# Substitutions in an antibody Fv modelled against an anti-anti-sigma regulatory factor

The target was the anti-anti-sigma regulatory factor (antagonist of anti-sigma factor) from Desulfobacteraceae.

Target sequence: MVSKNQDKDGNLVMKIEGSLSAYDVGELKNRLLTGLTNYQGIVFDINGVTDCDTLGVQLLLSAKKTADKLNKTFHITGYSQSIQDAVTGVGLKAEDFLCFSKEA

Starting Fv, numbered sequentially along each chain: VH: EVQLVQSGAEVKKPGSSVKVSCKASGGSIRKSAISWVRQAPGQGLEWMGAIILVLDDTNYAQKFQGRVTITADESTSTAYMELSSLRSEDTAVYYCARRDLQGNRGTYWGQGTLVTVSS VL: NFMLTQPHSVSESPGKTVTISCTRSSGSVDDYNYQWYQQRPGSAPTTVIYEDNKRPSGVPDRFSGSIDSSSNSASLTISGLKTEDEADYYCQSEDLSTTEEIFGGGTKLTVL

This is the structural model for those sequences.
């Protein structure tokens, strides 16, 4: 049963609306850190992200690295052209961020 | 079986510091959150801060920011909490608590360390 | 930060059932995990419920946890009360935005 912002596998589902940039990174970092330490992993829904800069990309990379250290899931679901552009703008391949959620 | 064994009771003068240790059995503390929680006589539980070694992450309650330092030594599986500029209001039992970040995430508590601050 | 509000005390007879509430002051109770700790006089706390409704090994199944969205509360229910259940009970949750752990004020359970 999923009765809160968790999926059936125990991942925290985070939906982001608007900007994923320097202005918002501090609070979002804390939410990601707490999510990774208290849940089985994170599903990060980017459908609502309309703006992303280099610090936003670094936050996602940092969250992925943290999840890997803890052997936990960090999946991105949905699509955002802003994130796609920011990822390629720093020289990363978009497929590194197109990890769709699978039924676990 | 997970056990947390804390250092013994201490009597301190106002203005000094105390450092309490918390040794964990049952494997590495690297992927655990080690929290410190205190309880003044007759009062409730009060969170002071936590350390997560694998993340090099230490977080403190606002009330204790600047007076508390939490560290850990992975090789000895021991966490430490140091509280400086002690006052009589800091008289309390200090607990460490461990939550493994994987598997069974229930919290295990140390036996507590009484710190008495008096002149 | 938010607050977790518990009744100061509750009492009930042996063999009966008691429920201890833990009301969250802001944010939806459904979005967070809740832990419950038992503390007998003179002893360290022990965990009786983690992640809303899970019991650590050795905790009897007469201890259960639940979430009530309509009252924005977590609850600890103890059925078949025994005199050994007389203790202080604390709920706890984490603040996702500050990473702090927040405790309720505690509830003294008396079994008469």
């Amino acid at each position: 049963m999923v009765s809160k912002n968790q999926d059936k596998d125990g991942n925290l589902v985070m939906k982001i609306e608007g900007s994923l940039s320097a202005y918002d990174v501090g609070e979002l970092k804390n939410r990601l850190l707490t999510g990774l330490t208290n849940y089985q992993g994170i599903v990060f829904d980017i459908n609502g992200v309309t703006d992303c800069d280099t610090l936003g990309v670094q936050l996602l990379l940092s969250a992925k690295k943290t999840a890997d250290k803890l052997n936990k899931t960090f999946h991105i679901t949905g699509y955002s052209q802003s994130i796609q552009d920011a990822v390629t703008g720093v020289g990363l391949k978009a497929e590194d961020f197109l990890c769709f959620s699978k039924e676990a | 079986e997970v056990q947390l064994v804390q250092s013994g009771a201490e009597v301190k003068k106002p203005g000094s510091s105390v450092k309490v240790s918390c040794k964990a059995s049952g494997g590495s503390i690297r992927k655990s959150a080690i929290s410190w929680v205190r309880q003044a006589p007759g009062q409730g539980l009060e969170w002071m801060g936590a350390i997560i070694l694998v993340l090099d992450d230490t977080n403190y309650a606002q009330k204790f920011q600047g007076r508390v330092t939490i560290t850990a030594d992975e090789s000895t599986s021991t966490a430490y909490m140091e509280l400086s500029s002690l006052r009589s209001e800091d008289t309390a039992v200090y607990y460490c608590a461990r939550r493994d970040l994987q598997g069974n995430r229930g919290t295990y508590w140390g036996q507590g360390t009484l710190v008495t601050v008096s002149s | 930060n938010f607050m977790l509000t518990q009744p100061h005390s509750v009492s009930e007879s042996p063999g009966k059932t008691v429920t201890i509430s833990c009301t969250r002051s802001s944010g939806s109770v459904d979005d967070y995990n809740y832990q419950w700790y038992q503390q007998r006089p003179g002893s360290a706390p022990t965990t009786v419920i983690y992640e809303d409704n899970k019991r650590p090994s050795g905790v009897p199944d007469r201890f259960s946890g639940s979430i009530d969205s309509s009252s924005n509360s977590a609850s600890l229910t103890i059925s078949g009360l025994k005199t050994e259940d007389e203790a202080d009970y604390y709920c706890q949750s984490e603040d996702l935005s500050t990473t702090e752990e927040i405790f309720g004020g505690g509830t003294k359970l008396t079994v008469l």

All structures and binding effects described here were predicted by computation, not measured.

## 1. Heavy-chain p.Gln102Tyr

Tyrosine replaced heavy-chain Gln102 in CDR-H3, which had hydrogen-bonded to the backbone of target Leu70. Computed binding went down, and the starting design was retained. The mutant could not be placed reliably on the target, so its contacts were uncertain. A rigid ring may have been a poor substitute for the flexible amide at this helix end.

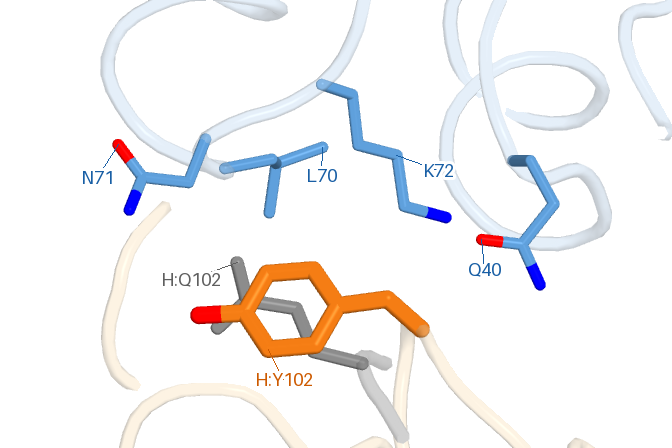
Heavy-chain p.Gln102Tyr, with the old side chain in gray, the new one in orange and target Gln40, Leu70, Asn71 and Lys72 in blue. These views use one predicted model apiece and draw its polar contacts as dashes; the text follows the consensus of the predictions, so the two can differ.

## 2. Light-chain p.Leu96Thr

Light-chain Leu96 in CDR-L3, which lay against target Thr34 and shared a main-chain hydrogen bond with target Arg31, became threonine. The result was a predicted gain, making this the best design so far. Thr96 packed against both residues, although the hydrogen bond and some packing elsewhere disappeared. A smaller, more polar side chain may have suited this helix face, but the contacts alone did not explain the gain.

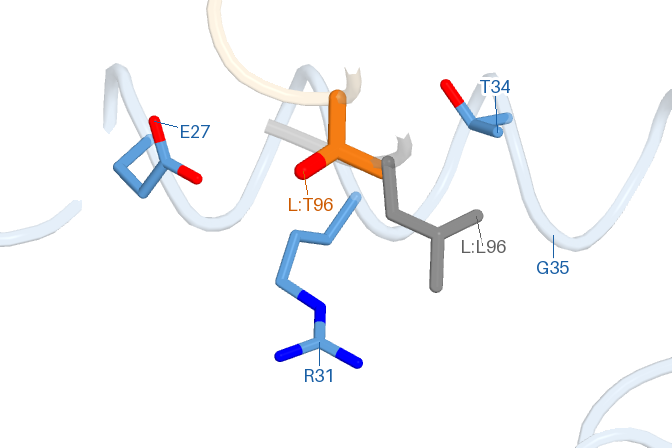
Light-chain p.Leu96Thr beside target Glu27, Arg31 and Thr34.

## 3. Light-chain p.Thr99Asn

Asparagine replaced light-chain Thr99, a CDR-L3 residue resting on target Asn30. Computed binding was essentially unchanged, and threonine was kept. Asn99 hydrogen-bonded to target Thr34, while light-chain Asn33 lost its bond to target Lys4. These changes may have offset each other.

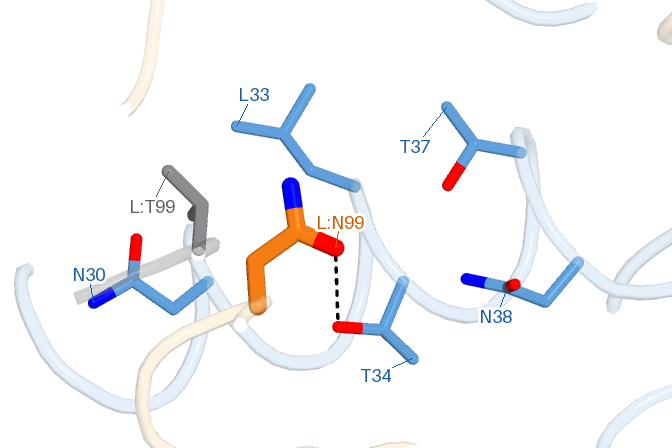
Light-chain p.Thr99Asn with target Asn30, Leu33 and Thr34.

## 4. Heavy-chain p.Lys31His

Heavy-chain Lys31 in CDR-H1, which at this stage only grazed target Lys69 and Asn71, was changed to histidine. The calculation favored the substitution, and it was carried forward. His31 made only marginal contact with target Lys69, and packing was both gained and lost elsewhere. Removing a positive charge near a target lysine plausibly eased repulsion.

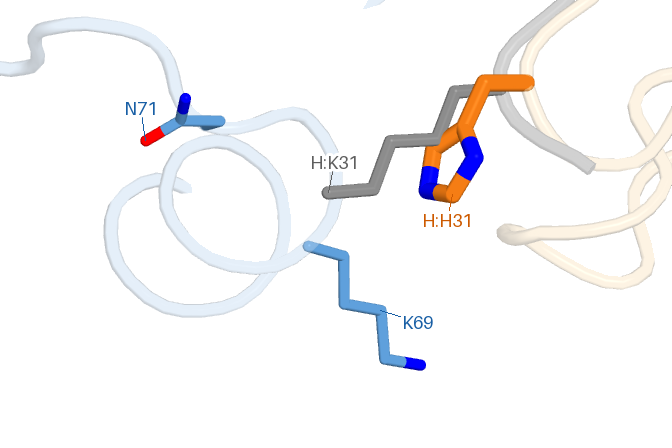
Heavy-chain p.Lys31His near target Lys69 and Asn71.

## 5. Light-chain p.Asn33Trp

Tryptophan replaced light-chain Asn33 in CDR-L1, which had hydrogen-bonded to target Lys4 and the Asn38 backbone and packed against Tyr39. This mutant was expected to be a weaker binder than the best design so far and was set aside. Trp33 contacted target Lys4, Gln6 and Tyr39, hydrogen-bonding to the last. However, heavy-chain Arg105 lost its contacts with target Tyr39 and Gln40, suggesting that the bulky indole fitted at the expense of other interactions.

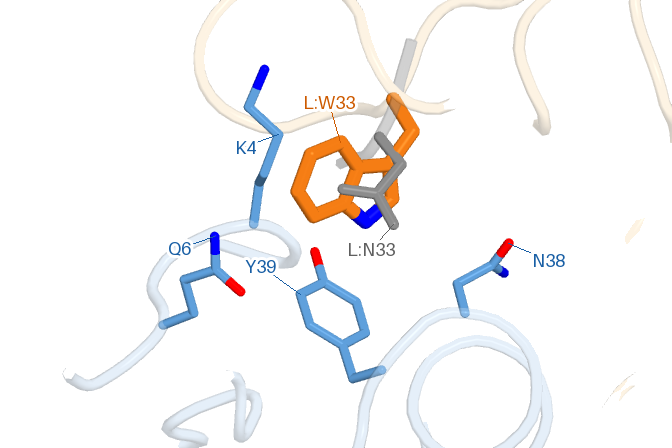
Light-chain p.Asn33Trp among target Lys4, Gln6, Asn38 and Tyr39.

## 6. Heavy-chain p.Gln102Trp

Heavy-chain Gln102, which touched target Leu70 and hydrogen-bonded to its backbone, became tryptophan. The substitution was computed to be unfavorable and was not kept. Trp102 lay against target Leu70 and Asn71 without that bond, and heavy-chain Leu101 lost its packing against target Thr37. Together with the tyrosine mutant, this suggested that aromatic bulk could not replace a well-placed amide.

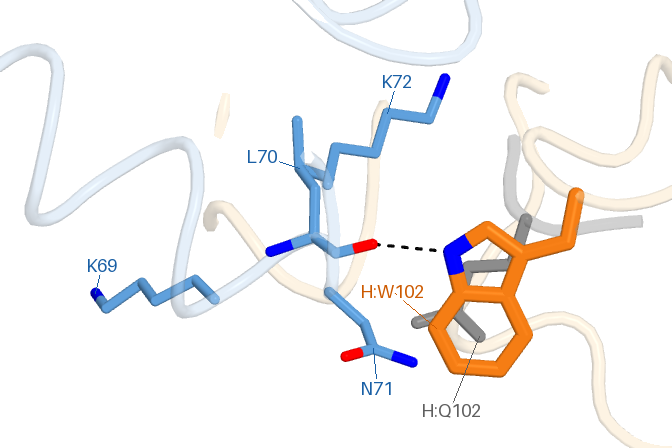
Heavy-chain p.Gln102Trp alongside target Lys69 to Lys72.

## 7. Heavy-chain p.Leu101Phe

Phenylalanine replaced heavy-chain Leu101 in CDR-H3, which had packed against target Thr37 and hydrogen-bonded through its backbone to target Lys72. A predicted loss followed, so leucine stayed. Phe101 preserved both contacts and reached target Leu70, but heavy-chain Arg105 came away from target Tyr39, and light-chain Thr99 from target Thr34. The ring may have shifted the interface, although gains elsewhere left the cause unclear.

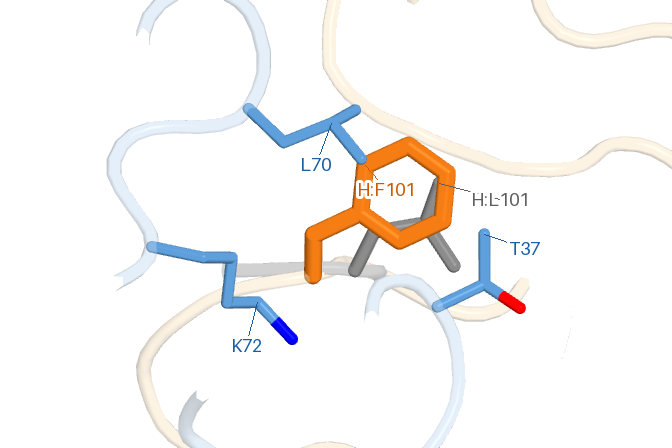
Heavy-chain p.Leu101Phe with target Thr37, Leu70 and Lys72.

## 8. Light-chain p.Glu51Tyr

Light-chain Glu51 in CDR-L2, in only glancing contact with target Asn38, was changed to tyrosine. Computed binding went down sharply, and the mutant was dropped. No dependable binding arrangement emerged. The glutamate may have supported nearby loops, or the ring may have lacked room, but its sparse contacts did not account for so large an effect.

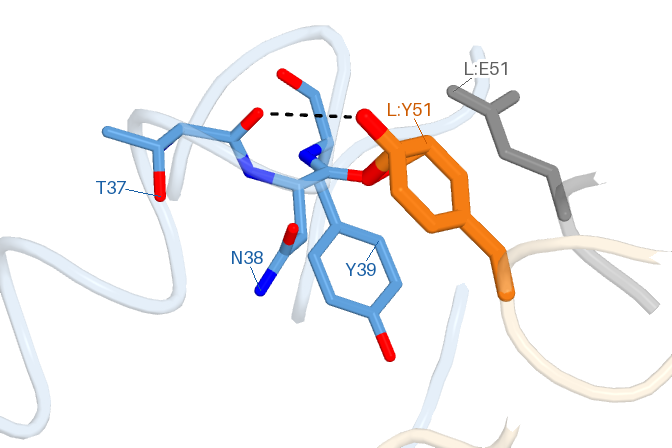
Light-chain p.Glu51Tyr shown with target Thr37, Asn38 and Tyr39.

## 9. Light-chain p.Thr96Leu

Light-chain Thr96, then resting against target Arg31, was returned to leucine. The calculation disfavored the reversal, and threonine remained. Leu96 contacted target Arg31 and Thr34, while light-chain Thr99 lost its contact with the latter. The result agreed with mutant 2: threonine was preferred here, even though leucine now touched more of the helix.

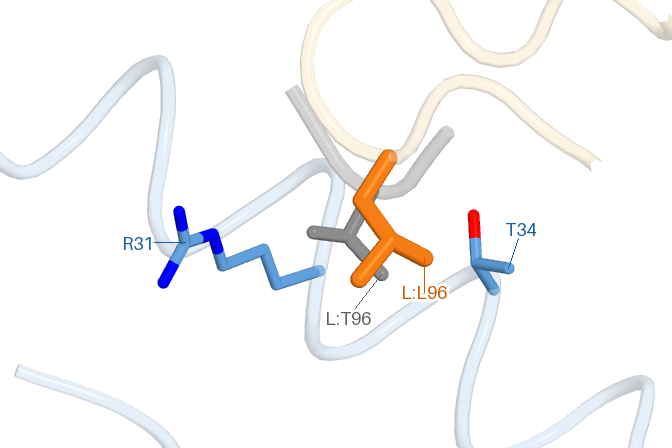
Light-chain p.Thr96Leu beside target Arg31 and Thr34.

## 10. Light-chain p.Asp52Glu/p.Thr96Leu

Glutamate replaced light-chain Asp52 in CDR-L2, which had formed a salt bridge with target Lys4, and leucine replaced light-chain Thr96 against target Arg31. The pair gave a large predicted loss and was discarded. Glu52 lost the bridge and merely brushed target Gln6. Leu96 contacted target Leu12, Arg31 and Thr34, with a main-chain hydrogen bond to Arg31. Since leucine alone had cost less, the longer acid probably added to the loss by misplacing its charge.

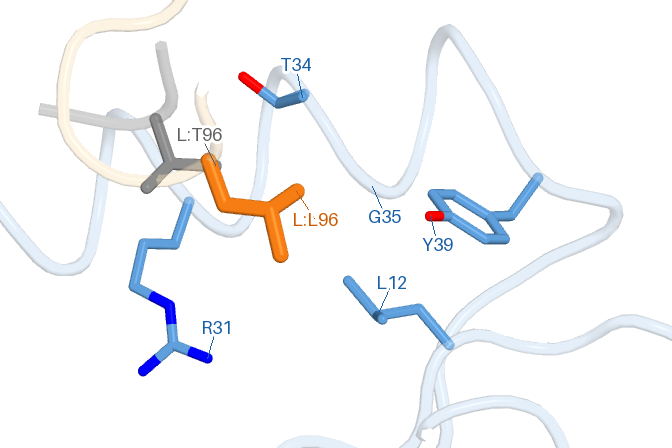
Light-chain p.Thr96Leu in the double mutant, with target Leu12, Arg31, Thr34 and Tyr39.

## 11. Heavy-chain p.Leu53Val/light-chain p.Asn33Leu

Heavy-chain Leu53 in CDR-H2, which had no persistent target contact, became valine. Light-chain Asn33, hydrogen-bonded to target Lys4 and the Asn38 backbone and touching Tyr39, became leucine. The mutant was expected to be a much stronger binder and became the best design so far.

Val53 likewise made no lasting contact, whereas Leu33 packed against target Asn38 and Tyr39. Heavy-chain Ile52 gained contact with target Leu33, and light-chain Glu94 packed against target Thr34 and hydrogen-bonded to Asn38, although some packing against target Arg31 and Leu70 was lost. A medium-sized aliphatic group may have suited the Tyr39 surface, and valine may have adjusted CDR-H2, but neither substitution was tested alone.

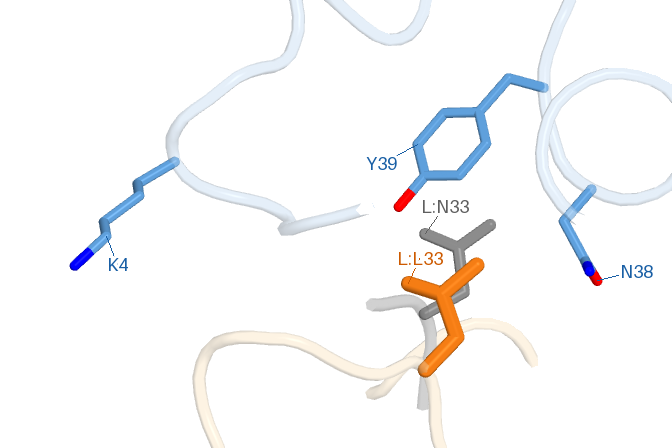
Light-chain p.Asn33Leu near target Lys4, Asn38 and Tyr39.

## 12. Heavy-chain p.Arg99Phe/light-chain p.Glu94Asp

Phenylalanine replaced heavy-chain Arg99 in CDR-H3, which had hydrogen-bonded to target Asn38 and the Thr37 backbone. Aspartate replaced light-chain Glu94 in CDR-L3, which had touched target Thr34 and also bonded to Asn38. The calculation strongly disfavored the pair, and neither was kept. Asp94 retained the hydrogen bond but not the packing, and Phe99 had no stable target contact. Losing the arginine's hydrogen-bond donors was a plausible cause, though the shorter acid could also have contributed.

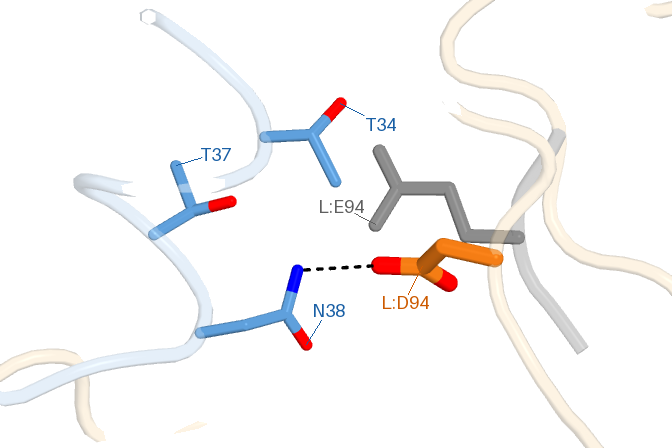
Light-chain p.Glu94Asp with target Thr34, Thr37 and Asn38.

## 13. Heavy-chain p.Ile52Val/light-chain p.Thr99Gln

Heavy-chain Ile52 in CDR-H2, lying against target Leu33, became valine, and light-chain Thr99, against target Asn30, became glutamine. Computed binding went down, leaving the best design so far unchanged. Val52 only skimmed target Thr37 and Leu70, while Gln99 took up contact with target Leu33. Light-chain Thr96 lost its main-chain bond to target Arg31, and light-chain Ser97 its contact with target Glu27. Either reduced hydrophobic reach or a disturbed CDR-L3 could have been responsible.

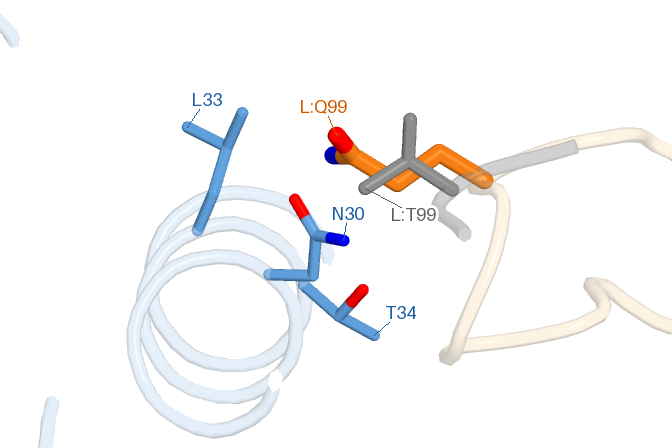
Light-chain p.Thr99Gln beside target Asn30, Leu33 and Thr34.

## 14. Light-chain p.Glu94Ser

Light-chain Glu94, which packed against target Thr34 and hydrogen-bonded to Asn38, was changed to serine. This was computed to be highly unfavorable, and glutamate was retained. Ser94 scarcely reached either residue, and heavy-chain Arg105 lost its contacts with target Asn38 and Tyr39. New light-chain interactions with target Lys4 did not compensate. The glutamate's length and charge probably helped organize both chains around target Asn38.

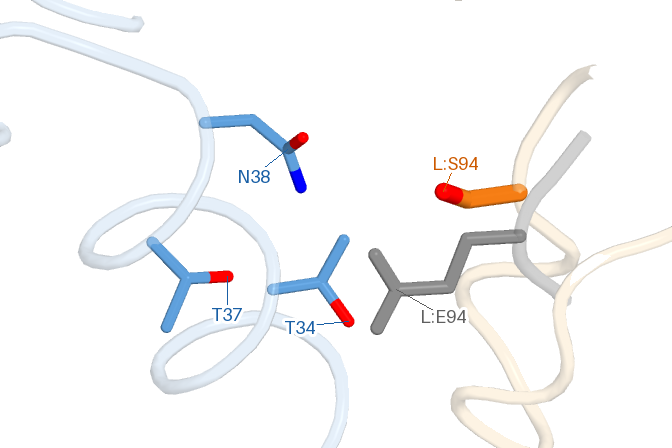
Light-chain p.Glu94Ser near target Thr34, Thr37 and Asn38.

## 15. Heavy-chain p.His31Tyr/p.Leu55Tyr

Tyrosines replaced heavy-chain His31 and Leu55. His31 had by now hydrogen-bonded to the target Lys69 backbone and touched Leu70, while Leu55 in CDR-H2 had rested on target Thr66 and Lys69. The predicted loss was large, and the mutant was not carried forward. Its position on the target was too uncertain to assign contacts. The rings may have crowded this helix, but their effects could not be separated.

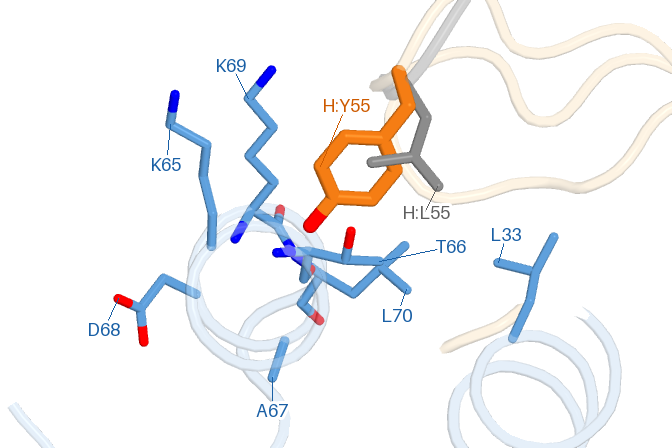
Heavy-chain p.Leu55Tyr, with the mutant overlaid on the earlier design's pose beside target Leu33 and Lys65 to Leu70.

## 16. Light-chain p.Tyr32His

Light-chain Tyr32 in CDR-L1, which only grazed target Met1, became histidine. The substitution was computed to be roughly neutral, and tyrosine stayed. His32 hydrogen-bonded to target Lys4 through its own backbone, consistent with neither side chain contributing much directly.

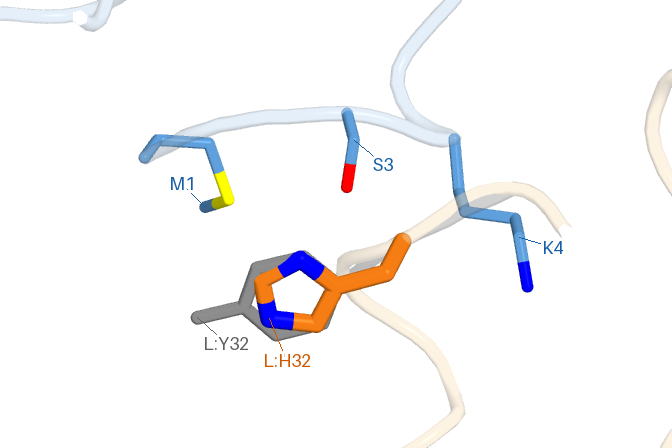
Light-chain p.Tyr32His with target Met1, Ser3 and Lys4.

## Final design and target preferences

The best design overall was mutant 11, which carried heavy-chain p.Lys31His/p.Leu53Val and light-chain p.Asn33Leu/p.Leu96Thr. It was expected to be a much stronger binder than the starting Fv, and its interface was modelled with confidence.

Final Fv: VH: EVQLVQSGAEVKKPGSSVKVSCKASGGSIRHSAISWVRQAPGQGLEWMGAIIVVLDDTNYAQKFQGRVTITADESTSTAYMELSSLRSEDTAVYYCARRDLQGNRGTYWGQGTLVTVSS VL: NFMLTQPHSVSESPGKTVTISCTRSSGSVDDYLYQWYQQRPGSAPTTVIYEDNKRPSGVPDRFSGSIDSSSNSASLTISGLKTEDEADYYCQSEDTSTTEEIFGGGTKLTVL

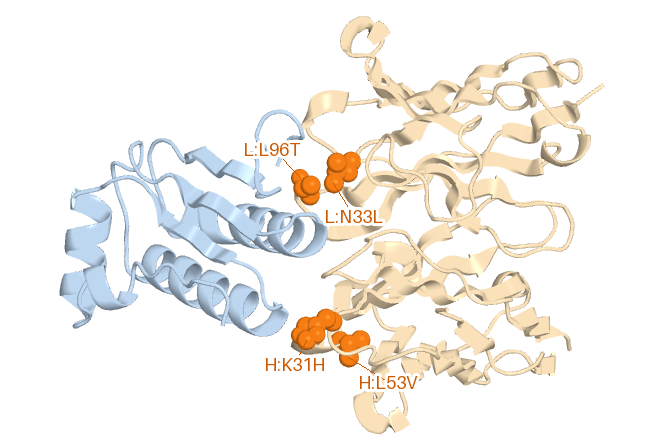
The final complex, with the target in pale blue, the binder in pale orange and side chains differing from the start as orange spheres.

The predictions favored a polar network around target Thr34, Thr37 and Asn38, built from the long, charged side chains of light-chain Glu94 and heavy-chain Arg99 and Arg105. Medium-sized aliphatic residues flanked it: light-chain Leu33 on target Tyr39, and heavy-chain Ile52, Leu55 and Leu101 on target Leu33, Thr66 and Thr37, respectively. At the helix end formed by target Lys69 and Leu70, the calculation preferred heavy-chain His31 and Gln102, both able to hydrogen-bond to the backbone. It also preferred threonine to leucine at light-chain position 96, whereas light-chain Leu33 and heavy-chain Val53 were supported only as a pair.

The predictions argued against cutting light-chain Glu94 back to serine and, less directly, against lengthening light-chain Asp52. Most consistently, they disfavored added aromatic bulk: every mutant that introduced phenylalanine, tyrosine or tryptophan showed a predicted loss, even when the ring made new contacts.